Designing a minibinder against an SRPBCC family protein

The target is an SRPBCC family protein from a Planctomycetaceae bacterium.

Target sequence: MEEQVLTVKASPERVYAFFSRPEQLSQAMASIEHCELLPGGKVRWVLEEKVDQGIRFRGDYIVAYDGDGAEHVSWRSVEGNMRNDGDVWIKSLPGGGSEVRYRESVEPELPITPLMARLIKPLVARELRREIIQFLERVRDHLSN

Starting binder sequence: EPYLEIDEKKFKNPDDLIKAIAVLVNIFLGRSDDDDDITEDELAELLKNNPDFEEFILKVENQ

Predicted structure:
């Protein structure tokens, strides 16, 4: 699990709309093949396939989005080969703009041994932190207008 | 459709294990450019004193 805080120039309403609309989110993401809107606030995320050294993987998972319409967007895993859960909390700043607190947790559902799972979990967590920081920099750039 | 093909026989020596771990870690960079991938050298340094990695190596060497 990783949590980051960023400041953006966009209004809280624009931030909420961005994070609650997966088609807009996908514009700040790299390596997404597509996203698909499903009934009940669900979204299927399909990542680009990665193939290296006899290992092939394509992330394909469903999350359910929820929100209060203003200050909090969340997503929770429904099914797929990755568990992805997260939250965005949005606060108005004096003088304009927004503070955004972003939380995400990712856990792959891989057919691996318990020893391999113990090895990769902390490494995935480390790389997820780096990826989230880079993602949020792109989000800030996207919302700078 | 989701798929992952992992052959456990590929994890029988330290070099192949490091390569497999690098691939698995890098598949979660779906929101970042490929040039943000962890390299095998970076991963080897991170695993250098990892007790779980040392446990795996010892199991392989004792087979």
């Amino acid at each position: 699990m990783e949590e980051q805080v960023l400041t953006v120039k966009a209004s809280p309403e624009r931030v909420y709309a961005f994070f609650s609309r997966p088609e807009q989110l996908s514009q700040a993401m790299a390596s997404i093949e597509h996203c698909e809107l499903l009934p009940g606030g669900k979204v299927r995320w399909v990542l680009e396939e990665k193939v290296d050294q006899g290992i092939r993987f394509r992330g394909d998972y469903i999350v359910a989005y929820d929100g209060d319409g203003a200050e909090h967007v969340s997503w929770r895993s429904v099914e797929g080969n990755m568990r992805n859960d997260g939250d965005v909390w949005i606060k108005s700043l004096p003088g304009g703009g927004s503070e955004v607190r972003y939380r995400e947790s990712v856990e792959p559902e891989l057919p691996i041994t318990p020893l391999m799972a113990r090895l990769i979990k902390p490494l995935v967590a480390r790389e997820l932190r780096r990826e989230i920081i880079q993602f949020l920099e792109r989000v800030r750039d996207h919302l700078s207008n | 459709e989701p798929y992952l093909e992992i052959d456990e026989k590929k994890f029988k020596n330290p070099d192949d294990l490091i390569k497999a771990i690098a691939v698995l870690v890098n598949i979660f960079l779906g929101r970042s450019d490929d040039d943000d991938d962890i390299t095998e050298d970076e991963l080897a340094e991170l695993l250098k004193n990892n007790p779980d990695f040392e446990e795996f190596i010892l199991k392989v060497e004792n087979q």

All the structures and binding effects here are predicted by computation, and none has been measured.

1. Is Phe28Tyr with Asp52Leu a gain or a loss for binding, compared with the starting binder, our first template? Seemingly neither; the prediction is a wash. In the binder's second helix, Phe28 lies against target Met82, Pro108 and Val124, whereas tyrosine keeps only Pro108 and adds Leu110. In the fourth helix, Leu52 still touches target Leu119 but cannot make the aspartate's salt bridge to target Arg118, and binder Glu55 loses its bridge to that arginine too. New packing may offset these losses, though the two changes cannot be judged separately. The template stays.

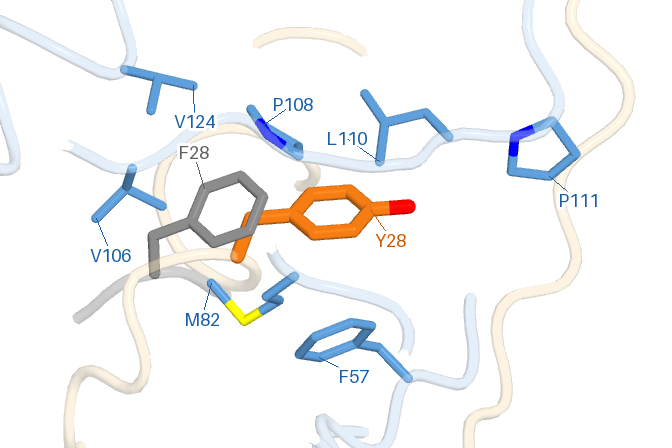
Phe28Tyr near target Met82, Pro108, Leu110 and Val124, with the old side chain gray, the new one orange and target residues blue. The close-ups each come from a single predicted structure, whose polar contacts are dashed; a bond that most other predictions lack is treated as absent in the text.

2. Does a candidate with Leu4Phe and Phe28Ile gain or lose affinity? It gains predicted affinity. On the binder's strand, Phe4 keeps the leucine's contacts with target Phe57, Leu110 and Pro111 and also reaches Ile112. Ile28 retains target Pro108 and Val124 while exchanging Met82 for Leu110. Binder Arg31 also shifts, leaving target Glu104 and pairing with Glu127. A larger side chain at 4 and a smaller one at 28 may share this hydrophobic surface better, but neither can take the credit alone. This candidate becomes the template.

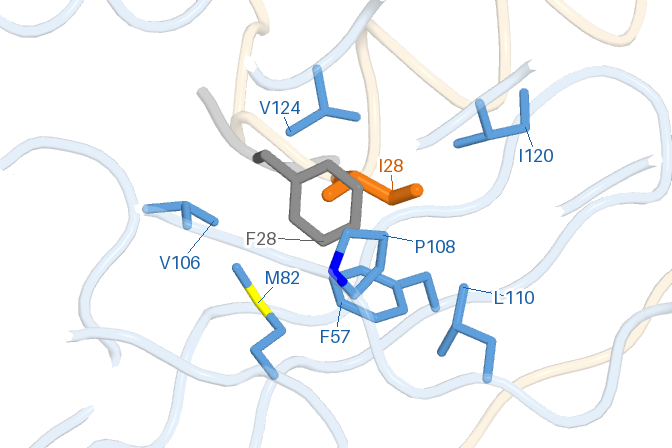
Phe28Ile among target Phe57, Met82, Pro108, Leu110 and Val124.

3. True or false: with Tyr3Asn and Asp36Lys, the binder holds the target less tightly than the template does? True; it is predicted to bind far less tightly. Tyr3, just before the binder's strand, hydrogen-bonds to target Arg56 and pairs backbones with Arg58, while Asn3 here only grazes Arg56. Loop residue 36 trades its hydrogen bond to target Gln134 for packing there and a backbone bond to Arg130. Binder Glu5 loses its backbone bond to target Arg56, and binder Phe4 leaves target Pro111 and Ile112. The strand seems to have slipped, though this candidate cannot show which change is responsible. Both are set aside.

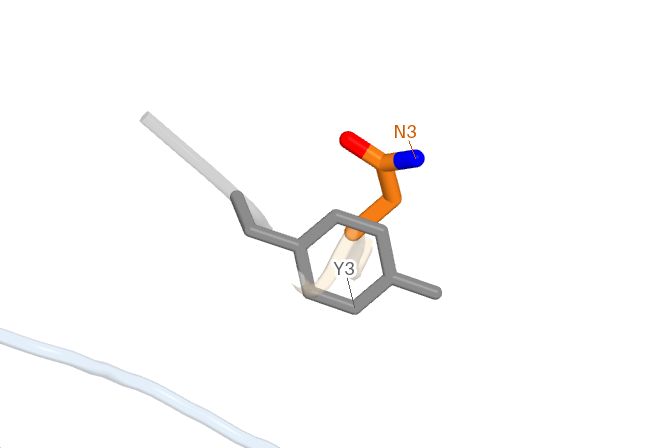
Tyr3Asn, with the old binder laid onto the new pose and no target residue near enough to draw.

4. Would Arg31Ile with Leu43Val count as affinity maturation? No, the pair erodes predicted affinity. From the loop after the binder's second helix, Arg31 forms salt bridges with target Glu127 and Glu131 and hydrogen-bonds to the Glu127 backbone. Isoleucine can only rest against target Leu47 and Glu131. Val43, in the third helix, touches target Leu123 just as leucine does. Removing a positive charge from an acidic patch is the likelier cause, although the shorter valine may contribute and the binder's strand also loses backbone bonds. The template is kept.

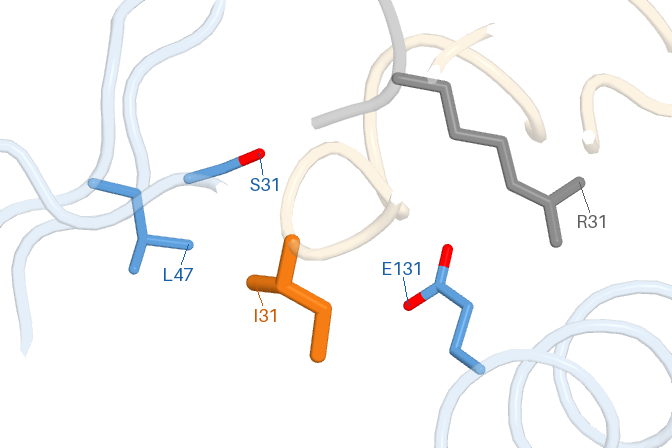
Arg31Ile near target Ser31, Leu47 and Glu131, with the old binder laid onto the new pose.

5. In what direction, if any, would Leu47His move binding? Sharply downward, by prediction. Leu47, in the binder's third helix, only brushes target Leu119 and Leu123, yet with histidine no reliable placement on the target emerges. Such light contacts do not explain so large an effect. The leucine may support the binder's own hydrophobic core, where a polar ring would fit poorly. Leu47 stays.

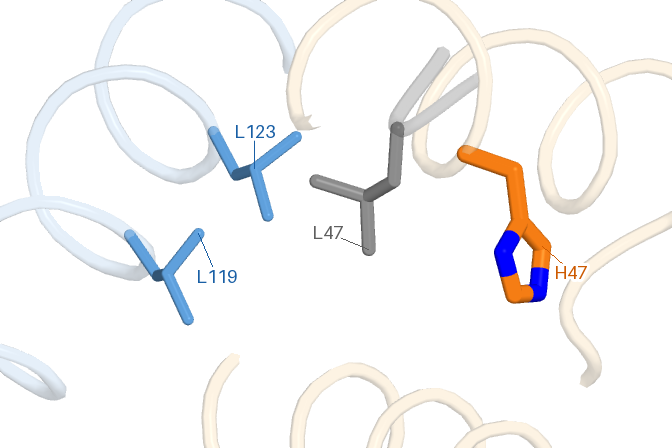
Leu47His beside target Leu119 and Leu123, with the candidate laid onto the template's pose.

6. Is Asp36Lys on its own a gain or a loss? Seemingly a loss, as modelled. The binder's aspartate hydrogen-bonds to target Gln134, while lysine merely lies against it and brings a positive charge close to target Arg138. Binder Phe4 also loses target Phe57, and binder Leu24 loses target Ile120. The missing bond and the charge repulsion plausibly hurt in this pose, and may account for part of the drop in candidate 3. The change is not adopted.

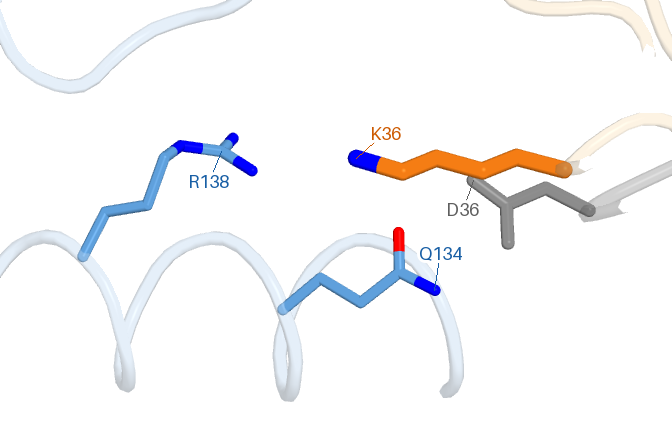
Asp36Lys next to target Gln134 and Arg138.

7. Does combining Leu24Glu and Ile27Phe gain or lose affinity? It loses a great deal of predicted affinity, and the complex has no dependable pose. Both positions face the target from the binder's second helix. In the template, Leu24 touches target Ile55, Met116 and Ile120, and Ile27 fits against target Lys50, Asp52, Ile55 and Phe57. Glutamate would bury a charge among hydrophobic side chains, and phenylalanine might crowd its neighbors. Either could be enough, and neither is carried forward.

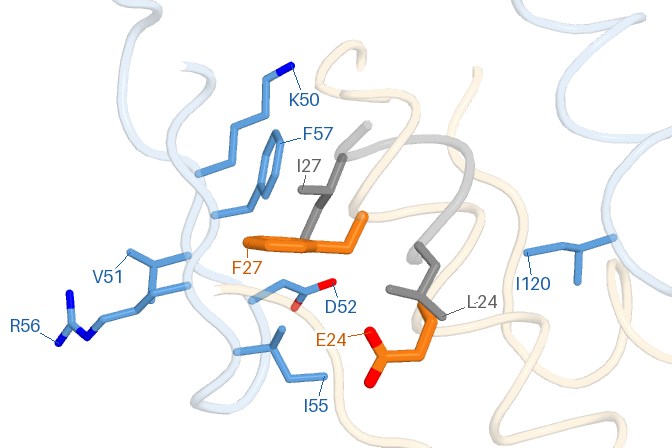
Leu24Glu and Ile27Phe with target Lys50, Asp52, Ile55, Phe57 and Ile120.

8. True or false: the Phe4Tyr candidate binds less tightly than the template? True, according to the prediction. Tyrosine keeps target Phe57, Leu110 and Ile112, but gives up Pro111 and moves toward Ile55 and Arg56. Its binder neighbors Tyr3 and Glu5 lose their backbone bonds to target Arg58 and Arg56. The added hydroxyl probably sits poorly in this nonpolar site and disturbs the strand pairing, which a new hydrogen bond from binder Glu8 to target Thr113 does not appear to repay. Phe4 remains.

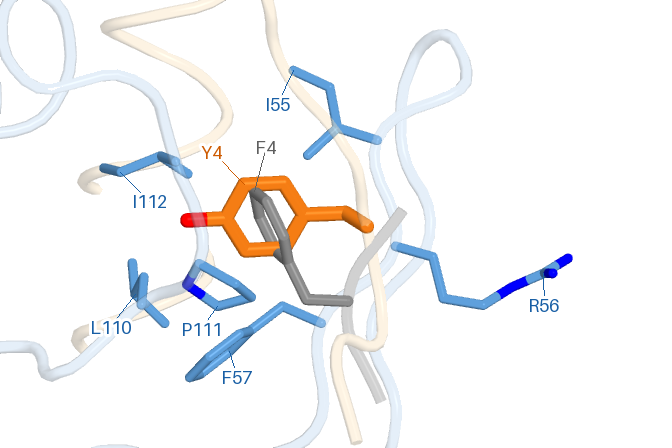
Phe4Tyr among target Ile55, Arg56, Phe57, Leu110, Pro111 and Ile112.

9. Would Ala20Gly with Ile38Leu be considered affinity-maturing? Yes, the pair improves predicted affinity. The changed residues themselves offer little explanation: position 20, in the second helix, skims target Ile55 before and after, and loop position 38 rests on target Glu127 either way. The gains lie elsewhere, with binder Asp7 meeting target Gly54, binder Phe11 meeting target Met116, and binder Lys19 hydrogen-bonding to target Gln53. One or both changes may let the binder settle a little differently. This candidate becomes the template.

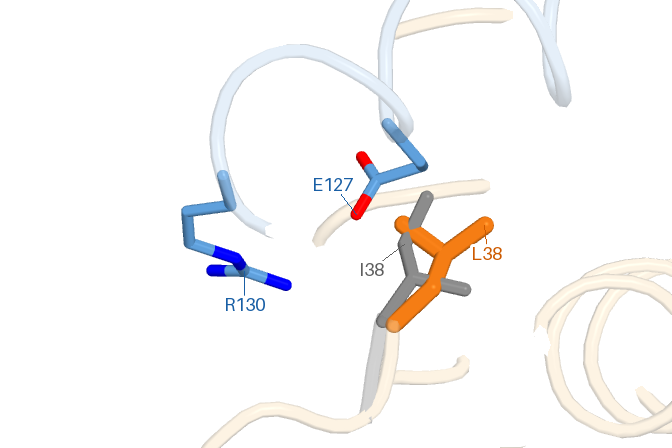
Ile38Leu beside target Glu127 and Arg130.

10. Which way, if at all, would Tyr3Asn alone move binding on this template? Upward, by prediction. Asparagine gives up the tyrosine's packing on target Arg56, but keeps the backbone bond to Arg58, lies against that residue and adds a hydrogen bond to Asp60. Binder Pro2 gains a backbone bond to target Arg56. A small polar side chain seems to suit this charged strand surface. Candidate 3 contains the same change, but with Lys36 and on an earlier template, so its effect apparently depends on context. Asn3 joins the template.

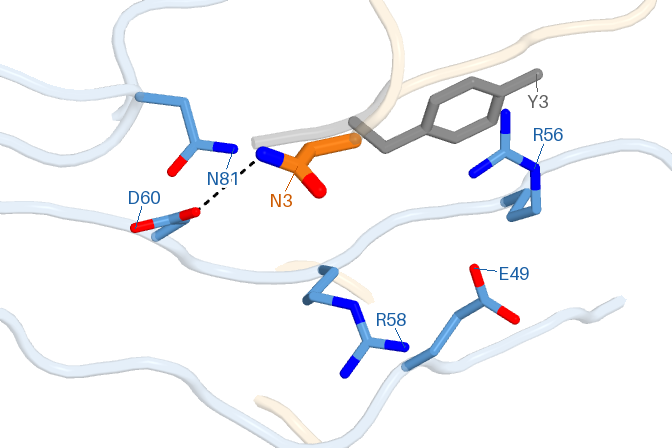
Tyr3Asn with target Arg56, Arg58, Asp60 and Asn81.

11. Is Leu47His a gain or a loss on the updated template? Seemingly a large loss in predicted binding. The leucine again only skims target Leu119 and Leu123, and histidine makes no lasting contact with the target. Binder Ile6 and Ile21 pick up hydrophobic contacts, while binder Asp7, Lys10 and Lys19 lose interactions with the target's Gln53–Gly54 loop. These distant shifts, together with candidate 5, suggest that Leu47 helps hold the binder in shape. It is retained.

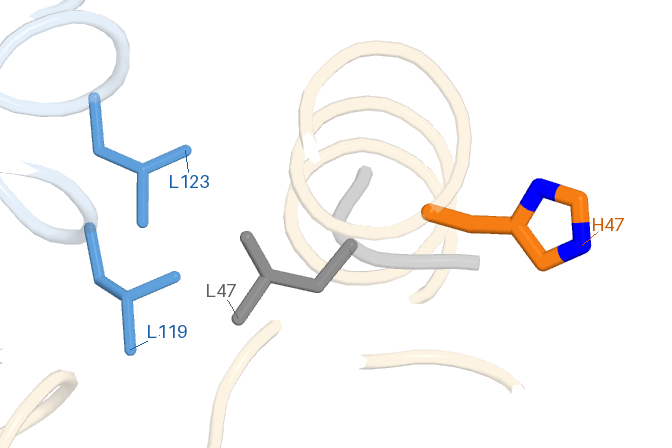
Leu47His near target Leu119 and Leu123.

12. Does Ser32Asp with Asp36Lys gain or lose affinity? Neither; predicted affinity is about unchanged. In the same binder loop, Ser32 has no consistent partner, whereas Asp32 forms a salt bridge with target Lys50. Lys36 preserves the backbone bond to target Arg130 and adds packing against it. The new bridge may offset a cost from the lysine. Alternatively, lysine may cost less here, since this template's Asp36 has no bond to target Gln134 to lose. The template stays.

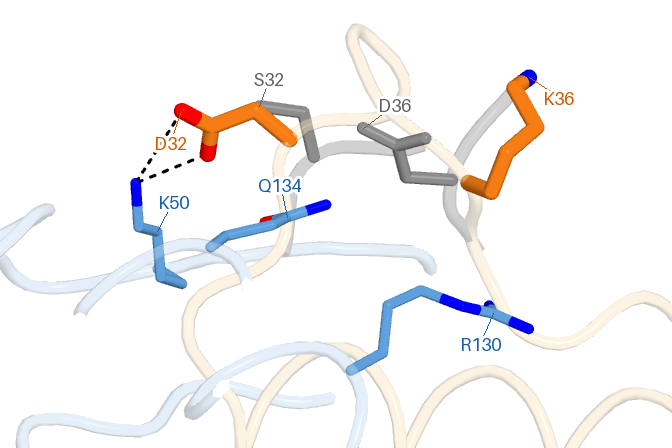
Ser32Asp and Asp36Lys with target Lys50, Arg130 and Gln134.

13. True or false: Glu1Leu with Asp52Tyr binds less tightly than the template? True; the computed binding is weaker. The binder's first residue moves from target Pro111 to Arg56. Tyr52 covers the same target residues as aspartate, Leu115, Arg118 and Leu119, but the salt bridge to Arg118 goes, as does the one from binder Glu55. Losing these charge pairs may matter, yet candidate 1 loses them with no net penalty, so the tyrosine's bulk or Leu1 could also be responsible. Neither change is kept.

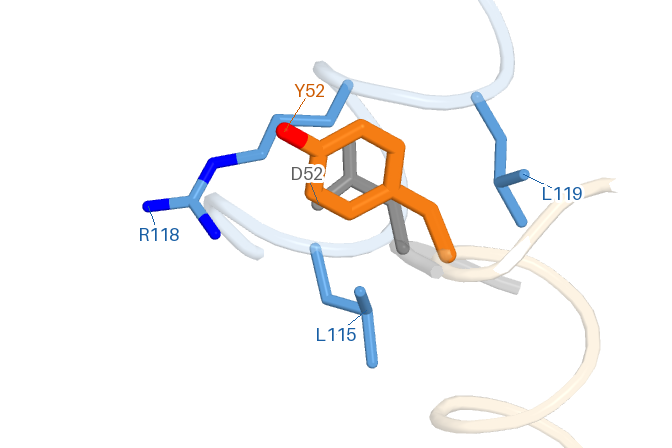
Asp52Tyr against target Leu115, Arg118 and Leu119.

14. Would Leu24Trp with Ile28His mature affinity? No, predicted affinity falls steeply, leaving no trustworthy pose. In the template, binder Leu24 sits against target Ile55, Met116 and Ile120, and binder Ile28 against target Met82, Pro108, Leu110 and Val124. Tryptophan is probably too bulky for the first site, and histidine may be too polar for the second, though their effects cannot be separated. The template is unchanged.

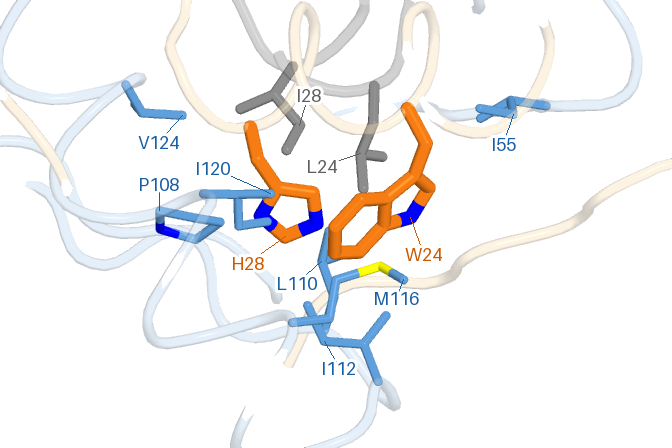
Leu24Trp and Ile28His near target Ile55, Pro108, Leu110, Met116, Ile120 and Val124, with the candidate laid onto the template's pose.

15. In what direction would Phe11Tyr with Ile28Lys move binding? Far downward in the prediction, with no credible placement on the target. Phe11, in the binder's first helix, packs against target Met116, and tyrosine adds a hydroxyl to that nonpolar contact. Lysine would put a charge in the hydrophobic site that Ile28 fills. That looks the more damaging change, but neither is tested alone. Both are dropped.

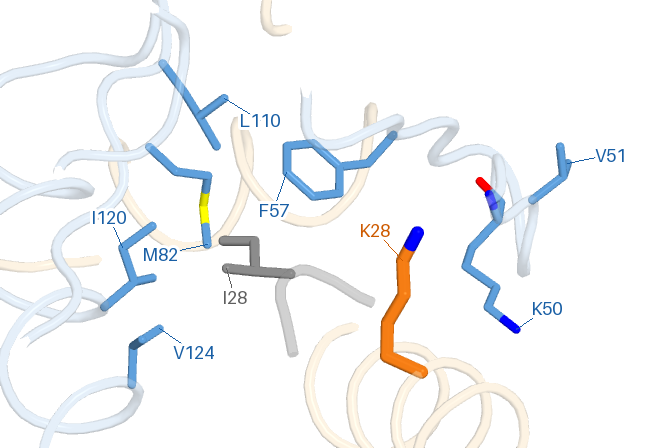
Ile28Lys near target Phe57, Met82, Leu110, Ile120 and Val124, with the candidate laid onto the template's pose.

16. Is Arg31Ile with Leu46His a gain or a loss? Seemingly a large loss, as modelled. The binder's arginine bridges target Glu127 and Glu131, whereas isoleucine hardly reaches Glu131. In the third helix, position 46 moves from target Arg126 to Leu123, placing a polar ring against a hydrophobic side chain. A new salt bridge from binder Glu42 to target Arg130 does not rescue the candidate. The result echoes candidate 4 and points to the value of Arg31, although His46 may share the blame. The template stands.

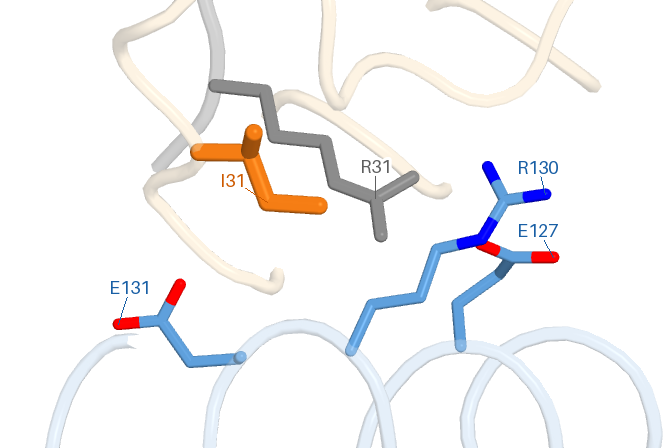
Arg31Ile beside target Glu127, Arg130 and Glu131.

The best design is candidate 10, which carries Tyr3Asn, Leu4Phe, Ala20Gly, Phe28Ile and Ile38Leu. It is predicted to bind far better than the starting binder, with a confidently modelled interface.

Final binder sequence: EPNFEIDEKKFKNPDDLIKGIAVLVNIILGRSDDDDDLTEDELAELLKNNPDFEEFILKVENQ

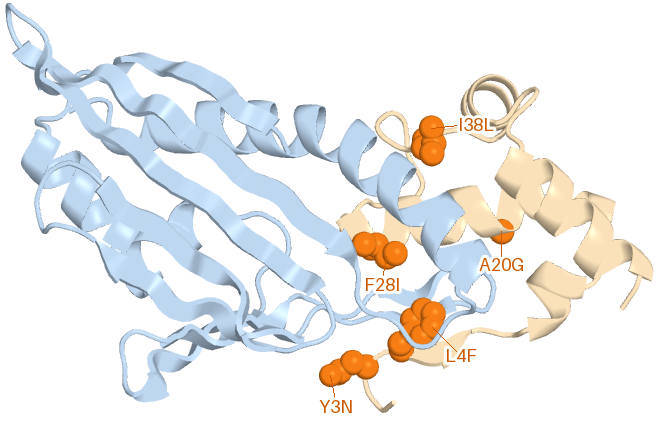
The whole final complex, with the target pale blue, the binder pale orange and the side chains that differ from the start as orange spheres.

The predictions favor a hydrophobic center to the interface, with binder Leu24, Ile27 and Ile28 against target Ile55, Phe57, Leu110, Ile120 and Val124. Beside it they favor a binder strand that pairs backbones with target Arg56 and Arg58, with phenylalanine rather than tyrosine at binder position 4 and, in the final context, asparagine at 3 to reach target Asp60.

Around the edge, they favor binder Arg31 facing target Glu127 and Glu131. The best design also keeps binder Asp52 and Glu55 by target Arg118, though the evidence for those charges is weaker, and carries Gly20 and Leu38, which are supported only as a pair.

They disfavor histidine in place of binder Leu47, despite its slight contact with the target, and lysine alone at 36, near the target's arginines. They also disfavor the combinations that bring a charge, a histidine or extra bulk into the hydrophobic center at binder positions 24, 27 and 28.